Student: The target is a DUF2946 family protein from Rhodocyclaceae.

Target sequence: MDPSVVAAMAKWPNVPDCRGWLSLDRRGQWRLQGSPVRHGGLAEFIGRNYDCDGSGAWFMQNGPQRVWVELAAAPWVLHLGESGLMTHTGLAAGAPRAAWLVDGESLCLMCGCGLGLVDDRDLPTLFEHIRRPDGSAPGDDLDREALLEFDWHEVRLPLQRCSDAELPAIGGFRRSP

Starting binder: SRREALEEALDDYFEYYRNTVNAIRAASPGDDQDPLVMEFLVEPFLIVARHFAEKYGLYSEELLEEMRRRAEAV

Modelled complex:
């Protein structure tokens, strides 16, 4: 959170929120009523001021004004970077502590920052890290495997299964604040 | 006067808005020509400007349109 934003909140404590304006899609793209934010400085501003409240609702703090975020899936989207997994806001995600195969086709990881959806463009690479407990590669249809692990950089996690609809309860967040 | 008080509050908040827009542009100067990006901040600004005008009992469409023009000119 920028220091100037903190000062503005103290100066103007009762301004109306902005809703239905900002969203985060499944590839980590910020969107203004559906239109992608392509300006790097604006994306950085949003990401620096992105936070959640105690109810699991996520927002961008625009000075004294909360701009609530509609989440397509999860509060974080993860991309594969040069040195590991990165959030859509450019932060290192840290070591995952739990992993879910979502609807048999997507991957969510619980990281230090919170629950993150892996960008579908990185799934071919990340799925190579799904293993049977004996270390062997699974068959082509992951839904037919009884027991799988996610084996990532010396971290071995049970690969749990869930539906997309379960993600808010799993991650403790609300998609529409 | 309440009009003078409103104008001071709006000018103060507009200064914060302008500094924010300028900092965003400075962080990515190659991208500063995209008017859609700056529209990202204009409508949230107008929500607050309207709030101040209503709080002082001086809301008018003319005032809000003037504030829109100021915000868009940044």
């Amino acid at each position: 959170m920028d220091p100037s934003v903190v000062a503005a909140m103290a100066k103007w404590p009762n301004v109306p929120d902005c809703r239905g304006w900002l969203s985060l899609d499944r590839r980590g793209q910020w969107r203004l009523q559906g239109s992608p934010v392509r300006h790097g400085g604006l994306a950085e501003f949003i990401g620096r001021n992105y936070d959640c409240d105690g109810s699991g609702a996520w927002f961008m703090q625009n000075g004294p004004q909360r701009v609530w975020v509609e989440l397509a899936a999860a509060p974080w989207v993860l991309h594969l970077g040069e040195s590991g997994l990165m959030t859509h806001t450019g932060l290192a995600a840290g070591a995952p502590r739990a992993a879910w195969l979502v609807d048999g086709e997507s991957l969510c990881l619980m990281c230090g920052c919170g629950l993150g959806l892996v960008d579908d463009r990185d799934l071919p690479t990340l799925f190579e890290h799904i293993r049977r407990p004996d270390g062997s590669a699974p068959g082509d249809d992951l839904d037919r495997e009884a027991l799988l692990e996610f084996d990532w950089h010396e971290v071995r996690l049970p690969l749990q299964r869930c539906s997309d609809a379960e993600l808010p309860a799993i991650g403790g967040f609300r998609r529409s604040p | 006067s309440r009009r003078e008080a409103l104008e001071e509050a709006l000018d103060d908040y507009f200064e914060y808005y302008r500094n924010t827009v300028n900092a965003i542009r400075a962080a990515s100067p190659g991208d500063d020509q995209d008017p859609l990006v700056m529209e990202f901040l204009v409508e949230p600004f107008l929500i607050v400007a309207r709030h101040f005008a209503e709080k002082y009992g001086l809301y008018s469409e003319e005032l809000l349109e003037e504030m829109r023009r100021r915000a868009e000119a940044v």

Tutor: Every structure and binding outcome here is a computer prediction, not a measurement.

Student: The first mutant is Ile24Gln + Phe40Trp + Phe52Leu. The binder's Ile24 touches target Gly41, Leu42 and Phe45, and Phe52 touches Trp12. Phe40 lies against Leu22, Leu32, Leu42, Ile46 and Met60, with a backbone hydrogen bond to Trp21.

Tutor: Computed binding falls sharply, and no reliable bound arrangement emerges. Changing polarity or size at these hydrophobic contacts may spoil the fit, but no single mutation can be blamed.

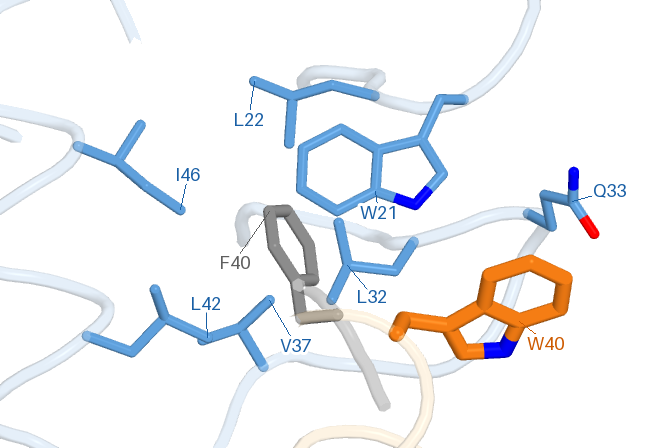
Phe40Trp near target Trp21, Leu32 and Leu42, with the old side chain gray, the new one orange and target residues blue. Here and below, any dashes link polar atoms that lie close in one sampled model; only those that persist from model to model count as bonds in the text.

Student: Back on the starting binder, what about Asp31Tyr + Leu36His? Loop residue Asp31 touches target His39 and hydrogen-bonds to Gly40's backbone. Leu36, in helix 2, grazes Leu32 and Ser35.

Tutor: This is far inferior by the score. Tyr31 contacts His39 instead of bonding to Gly40, while His36 meets target Leu32 and Ser35 and bonds to Pro36's backbone. Loop bulk or polarity beside Leu32 could be costly, though the contacts don't settle it.

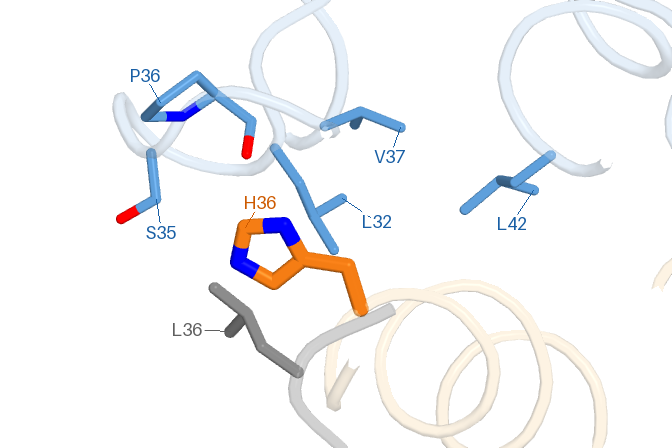
Leu36His with target Leu32, Ser35 and Pro36.

Student: And Tyr16Gly + Val37Met + His51Val? Tyr16, in helix 1, covers target Ala8, Trp12 and Gly63. Val37 touches His39 and Leu42, and His51 touches Pro16.

Tutor: They are predicted to weaken binding greatly. Gly16 has no lasting contact, Met37 keeps only Leu42, and Val51 still meets Pro16. Trading a broad ring for helix-destabilizing glycine is a plausible cause, though it isn't isolated.

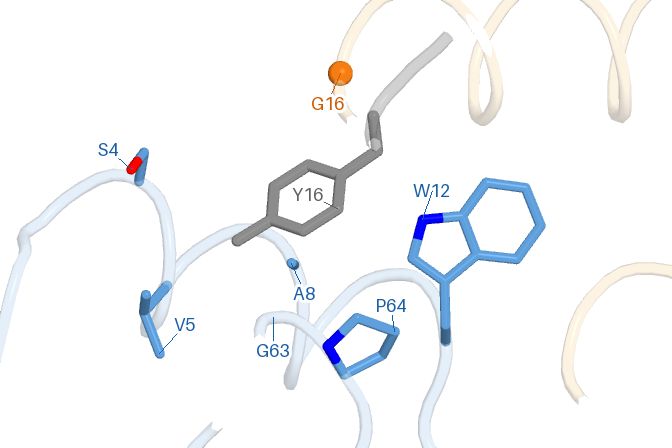
Tyr16Gly with target Ala8, Trp12 and Gly63.

Student: Next is Asp12Glu + Tyr13Phe + Asp32Ile. Binder Asp12 forms a salt bridge with target Lys11 and touches Trp12. Tyr13 rests on Trp12 and Pro64, and Asp32 skims His39.

Tutor: Computed binding hardly moves, so we keep the starting binder. Glu12 retains the salt bridge, Phe13 keeps both partners, and Ile32 stays peripheral. The tyrosine's hydroxyl seems dispensable.

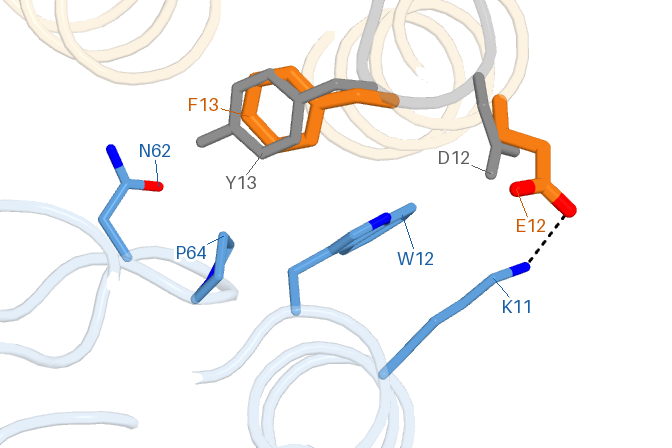
Asp12Glu + Tyr13Phe with target Lys11, Trp12 and Pro64.

Student: What about Ala9Glu + Glu39Ala + Leu64Met? Ala9 and Leu64 have no stable target contact, and Glu39 only brushes target Trp21.

Tutor: The combination is predicted to strengthen binding and becomes the working design. Glu9 reaches target Trp12, Ala39 lightly touches Trp21 and Leu32, and Met64 stays off the interface. Binder Phe52 also gains Val15. Covering more of Trp12, or removing an acid beside hydrophobic residues, may help, but the contributions can't be separated.

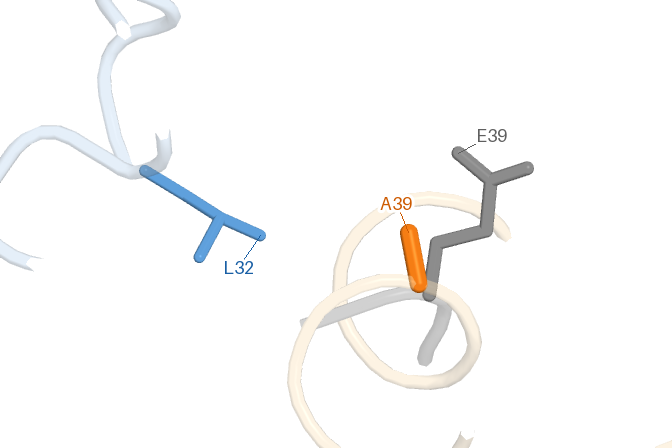
Glu39Ala with target Leu32.

Student: Then Ala39Lys, at that light contact with target Trp21 and Leu32?

Tutor: It is predicted to be tolerated, with no clear gain, so Ala39 stays. Lysine only grazes Trp21, and a position this marginal can probably accommodate a long, flexible chain.

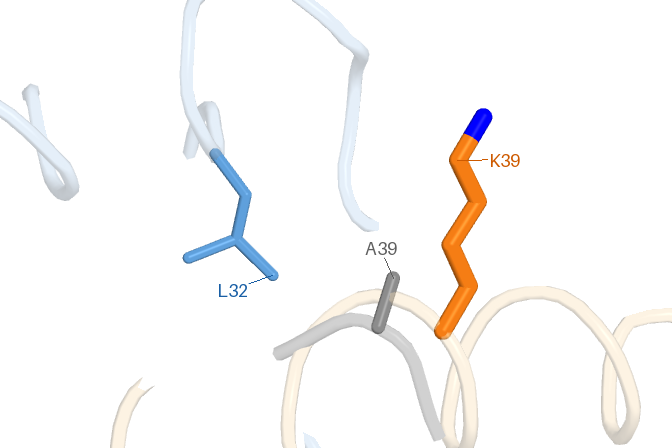
Ala39Lys with target Leu32.

Student: How about Gln33Glu? The binder's Gln33, in helix 2, has no persistent target contact.

Tutor: The score is essentially level, and we keep glutamine. Glu33 touches target His39 but forms no salt bridge, so the charge apparently adds little.

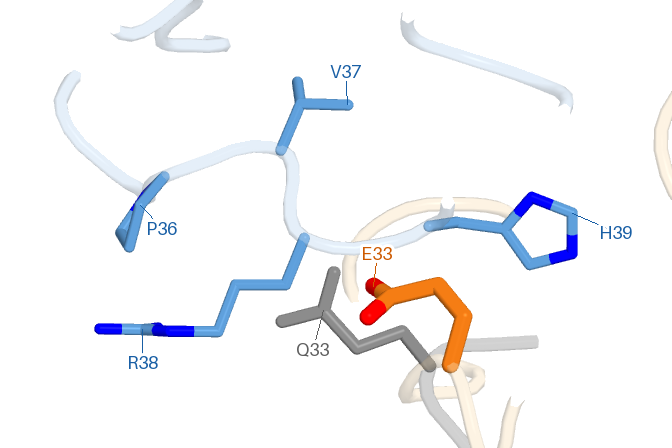
Gln33Glu with target Arg38 and His39.

Student: Tyr13Leu replaces the ring lying against target Trp12 and Pro64. What happens?

Tutor: Predicted binding is about the same, and the mutation isn't carried forward. Leu13 keeps Trp12 and loses Pro64, which binder Val48 now touches. An aliphatic side chain seems sufficient here.

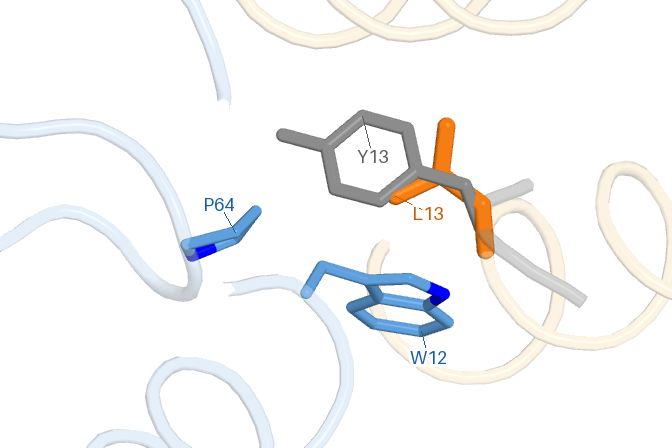
Tyr13Leu with target Trp12 and Pro64.

Student: And Tyr13Ile, at the same Trp12 and Pro64 contact?

Tutor: The computed result is again a tie, so Tyr13 remains. Ile13 touches Trp12, while binder Tyr16 picks up Pro64. Hydrophobic cover for Trp12 probably matters more than exact shape.

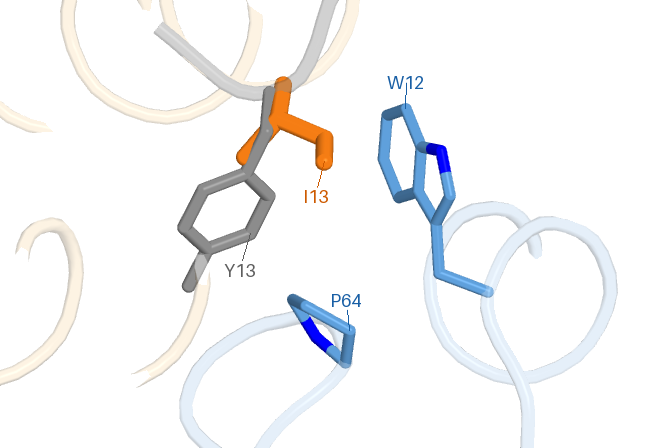
Tyr13Ile with target Trp12 and Pro64.

Student: What does Asp31Gly do? In the working design, that aspartate leans on target His39.

Tutor: It leaves computed binding roughly unchanged and isn't adopted. Gly31 makes no regular contact, suggesting that the aspartate's touch contributes little.

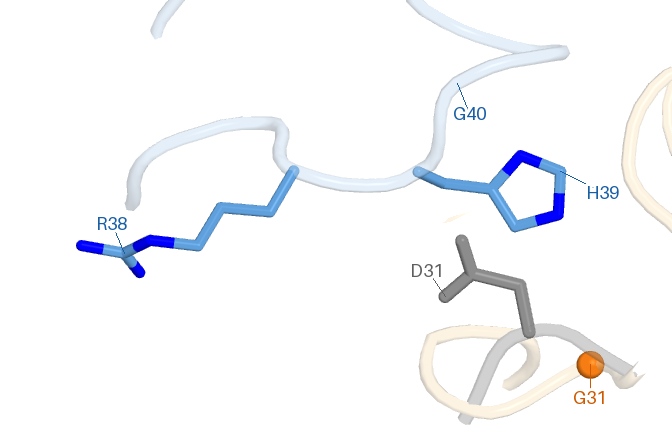
Asp31Gly with target His39 and Gly40.

Student: Now Tyr13Ile + Val48Asn. Tyr13 meets target Trp12 and Pro64, while Val48, in helix 2, meets Val15 and Gln65.

Tutor: The pair is predicted to be neutral, so the working design stands. Ile13 holds both partners, and Asn48 touches Val15 and hydrogen-bonds to Gln65. That bond may just offset the cost of taking a polar group out of water.

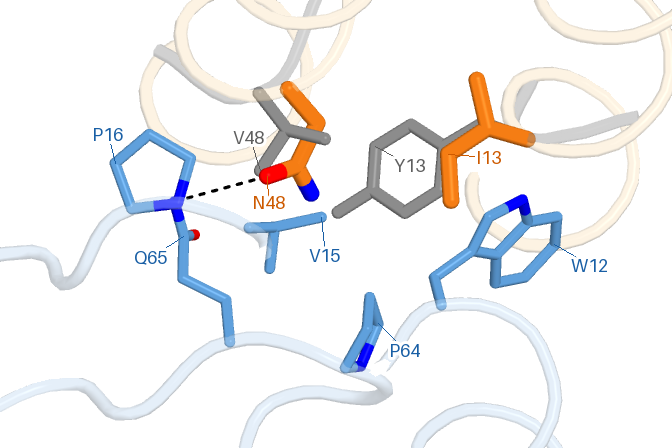
Tyr13Ile + Val48Asn with target Trp12, Val15, Pro64 and Gln65.

Student: Next comes Phe40Tyr + Met67Gln. Phe40 sits among target Trp21, Leu22, Leu32, Leu42, Ile46 and Met60. Met67, in helix 3, has no consistent target contact.

Tutor: Computed binding goes up, and both mutations enter the working design. Tyr40 gives up Leu22, Leu42, Ile46 and Met60. It rests on Leu32 and Ser35, hydrogen-bonds to Ser35, and bonds through its backbone to Trp21. The hydroxyl may favor a more polar spot beside the hydrophobic patch. Gln67 stays off the interface, but an indirect contribution can't be excluded.

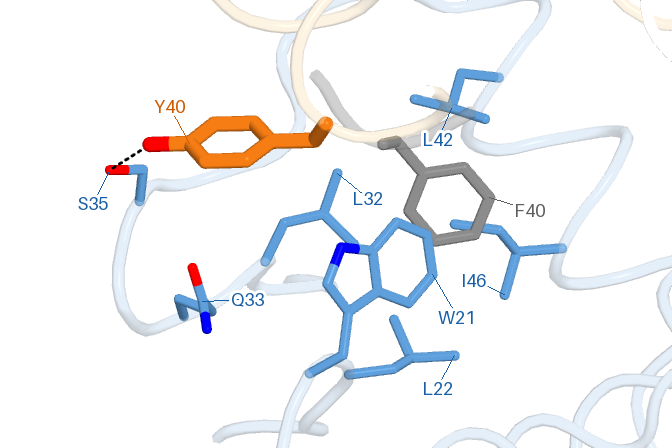
Phe40Tyr with target Trp21, Leu32, Ser35 and Leu42.

Student: What about Asp34His? Binder Asp34 makes only glancing contact with target His39.

Tutor: No real change in binding is predicted, and Asp34 stays. His34 has no sustained contact. Binder Gln33 gains a hydrogen bond to His39, while Val37 loses His39 and Leu42, and Tyr40 loses its Ser35 bond. The contacts don't explain why this comes out even.

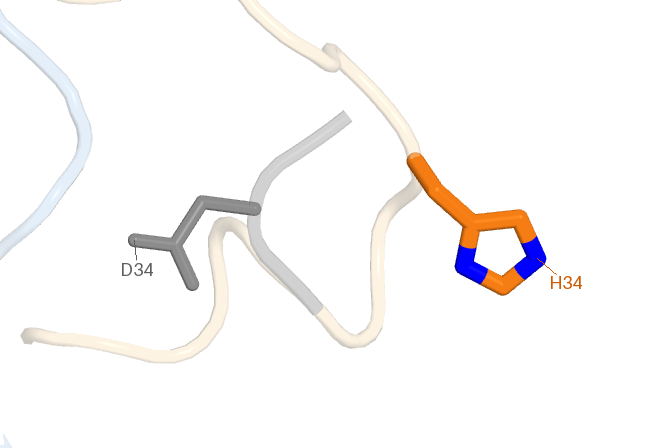
Asp34His, with the old binder laid onto the new pose and no target residue close enough to draw.

Student: And Pro44Ala? This helix 2 proline touches target Trp21, and its backbone hydrogen-bonds to Gln65.

Tutor: It is predicted to be advantageous and joins the working design. Ala44 keeps both interactions. Binder Gln33 now bonds to the backbones of target Pro36, Arg38 and His39, although Tyr40 loses its bonds to Trp21 and Ser35. Alanine restores the backbone NH that proline lacks, which may let the helix settle more favorably.

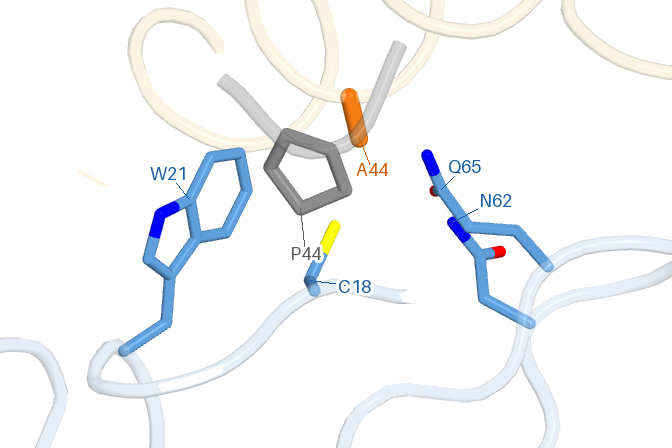
Pro44Ala with target Trp21 and Gln65.

Student: How does Asp31Ile fare? That loop aspartate still touches target His39.

Tutor: It is predicted to weaken binding, so Asp31 stays. Ile31 reaches Leu42 as well as His39, but binder Gln33 loses its Pro36 bond, Ile24 loses Gly41, and Tyr16 loses Ser4. Since glycine was tolerated earlier, added bulk shifting the binder is a likelier cause than the missing charge. That would also fit the mutant containing Tyr31.

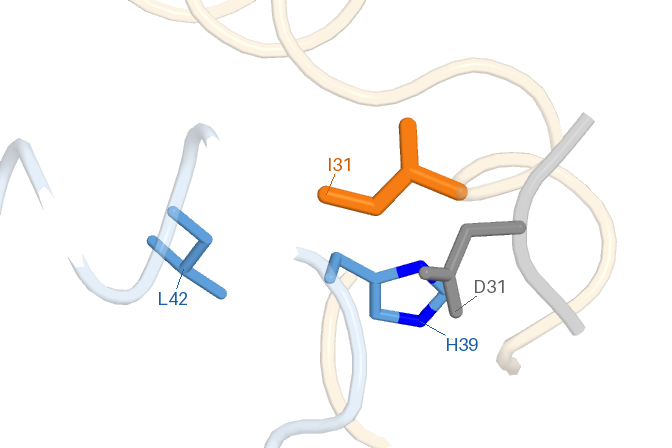
Asp31Ile with target His39 and Leu42, the old binder laid onto the new pose.

Student: And Asp12Thr, where the binder forms its salt bridge with target Lys11?

Tutor: Computed binding holds about steady, and we keep Asp12. Thr12 loses the salt bridge but touches Lys11 and Trp12, so either the charge pair is worth little or packing compensates.

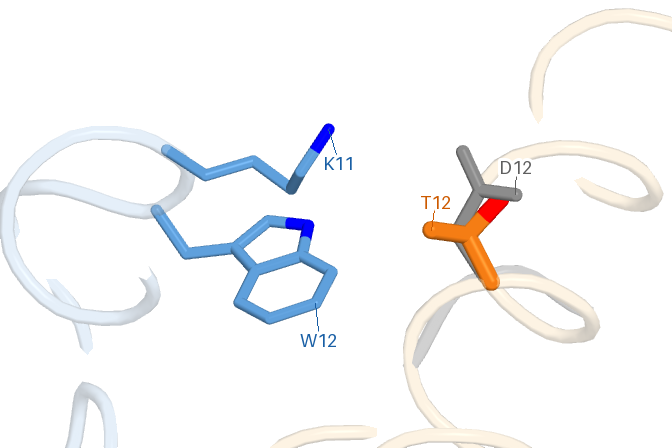
Asp12Thr with target Lys11 and Trp12.

Student: Which design is best overall?

Tutor: The one carrying Ala9Glu + Glu39Ala + Phe40Tyr + Pro44Ala + Leu64Met + Met67Gln. It is far superior to the start by the score, and its interface is predicted with confidence.

Final binder: SRREALEEELDDYFEYYRNTVNAIRAASPGDDQDPLVMAYLVEAFLIVARHFAEKYGLYSEELMEEQRRRAEAV

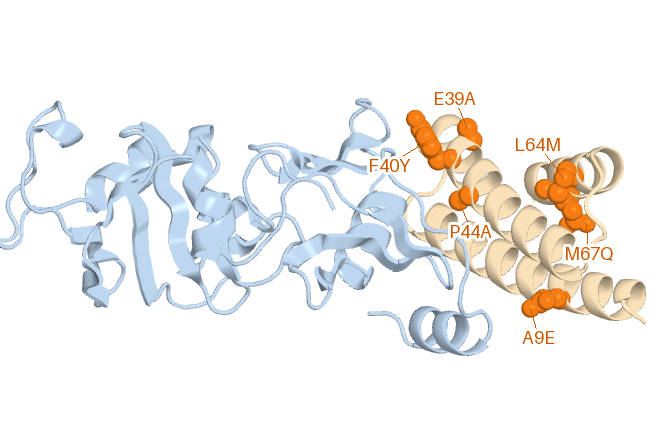
The whole final complex, target pale blue and binder pale orange, with side chains that differ from the start as orange spheres.

Student: So what does this target want from a binder?

Tutor: The predictions favor broad hydrophobic cover, edged with hydrogen bonds. Binder Glu9, Tyr13, Tyr16 and Phe52 surround target Trp12. Position 13 accepts aromatic or aliphatic side chains, and position 12 needn't be acidic. Binder Thr20, Ile24 and Val37 cover the patch around target Leu42 and Phe45, while Ile47, Val48 and His51 cover Val15 and Pro16, with asparagine tolerated at 48.

Near target Trp21, the predictions favor alanine over proline at binder position 44, and the best design has tyrosine at 40. That ring finally rests on target Trp21, Leu32 and Gln33, hydrogen-bonding to Gln33 and Leu32's backbone. The binder's own Gln33, Ser28 and Asp34 supply hydrogen bonds along the target stretch from Pro36 to Gly41.

The predictions argue against bulky hydrophobic residues at binder position 31, even when they add contacts. Removing Tyr16's ring, making 24 or 36 polar, putting tryptophan at 40 and shrinking 52 also look risky, though each appears only in combination with other mutations.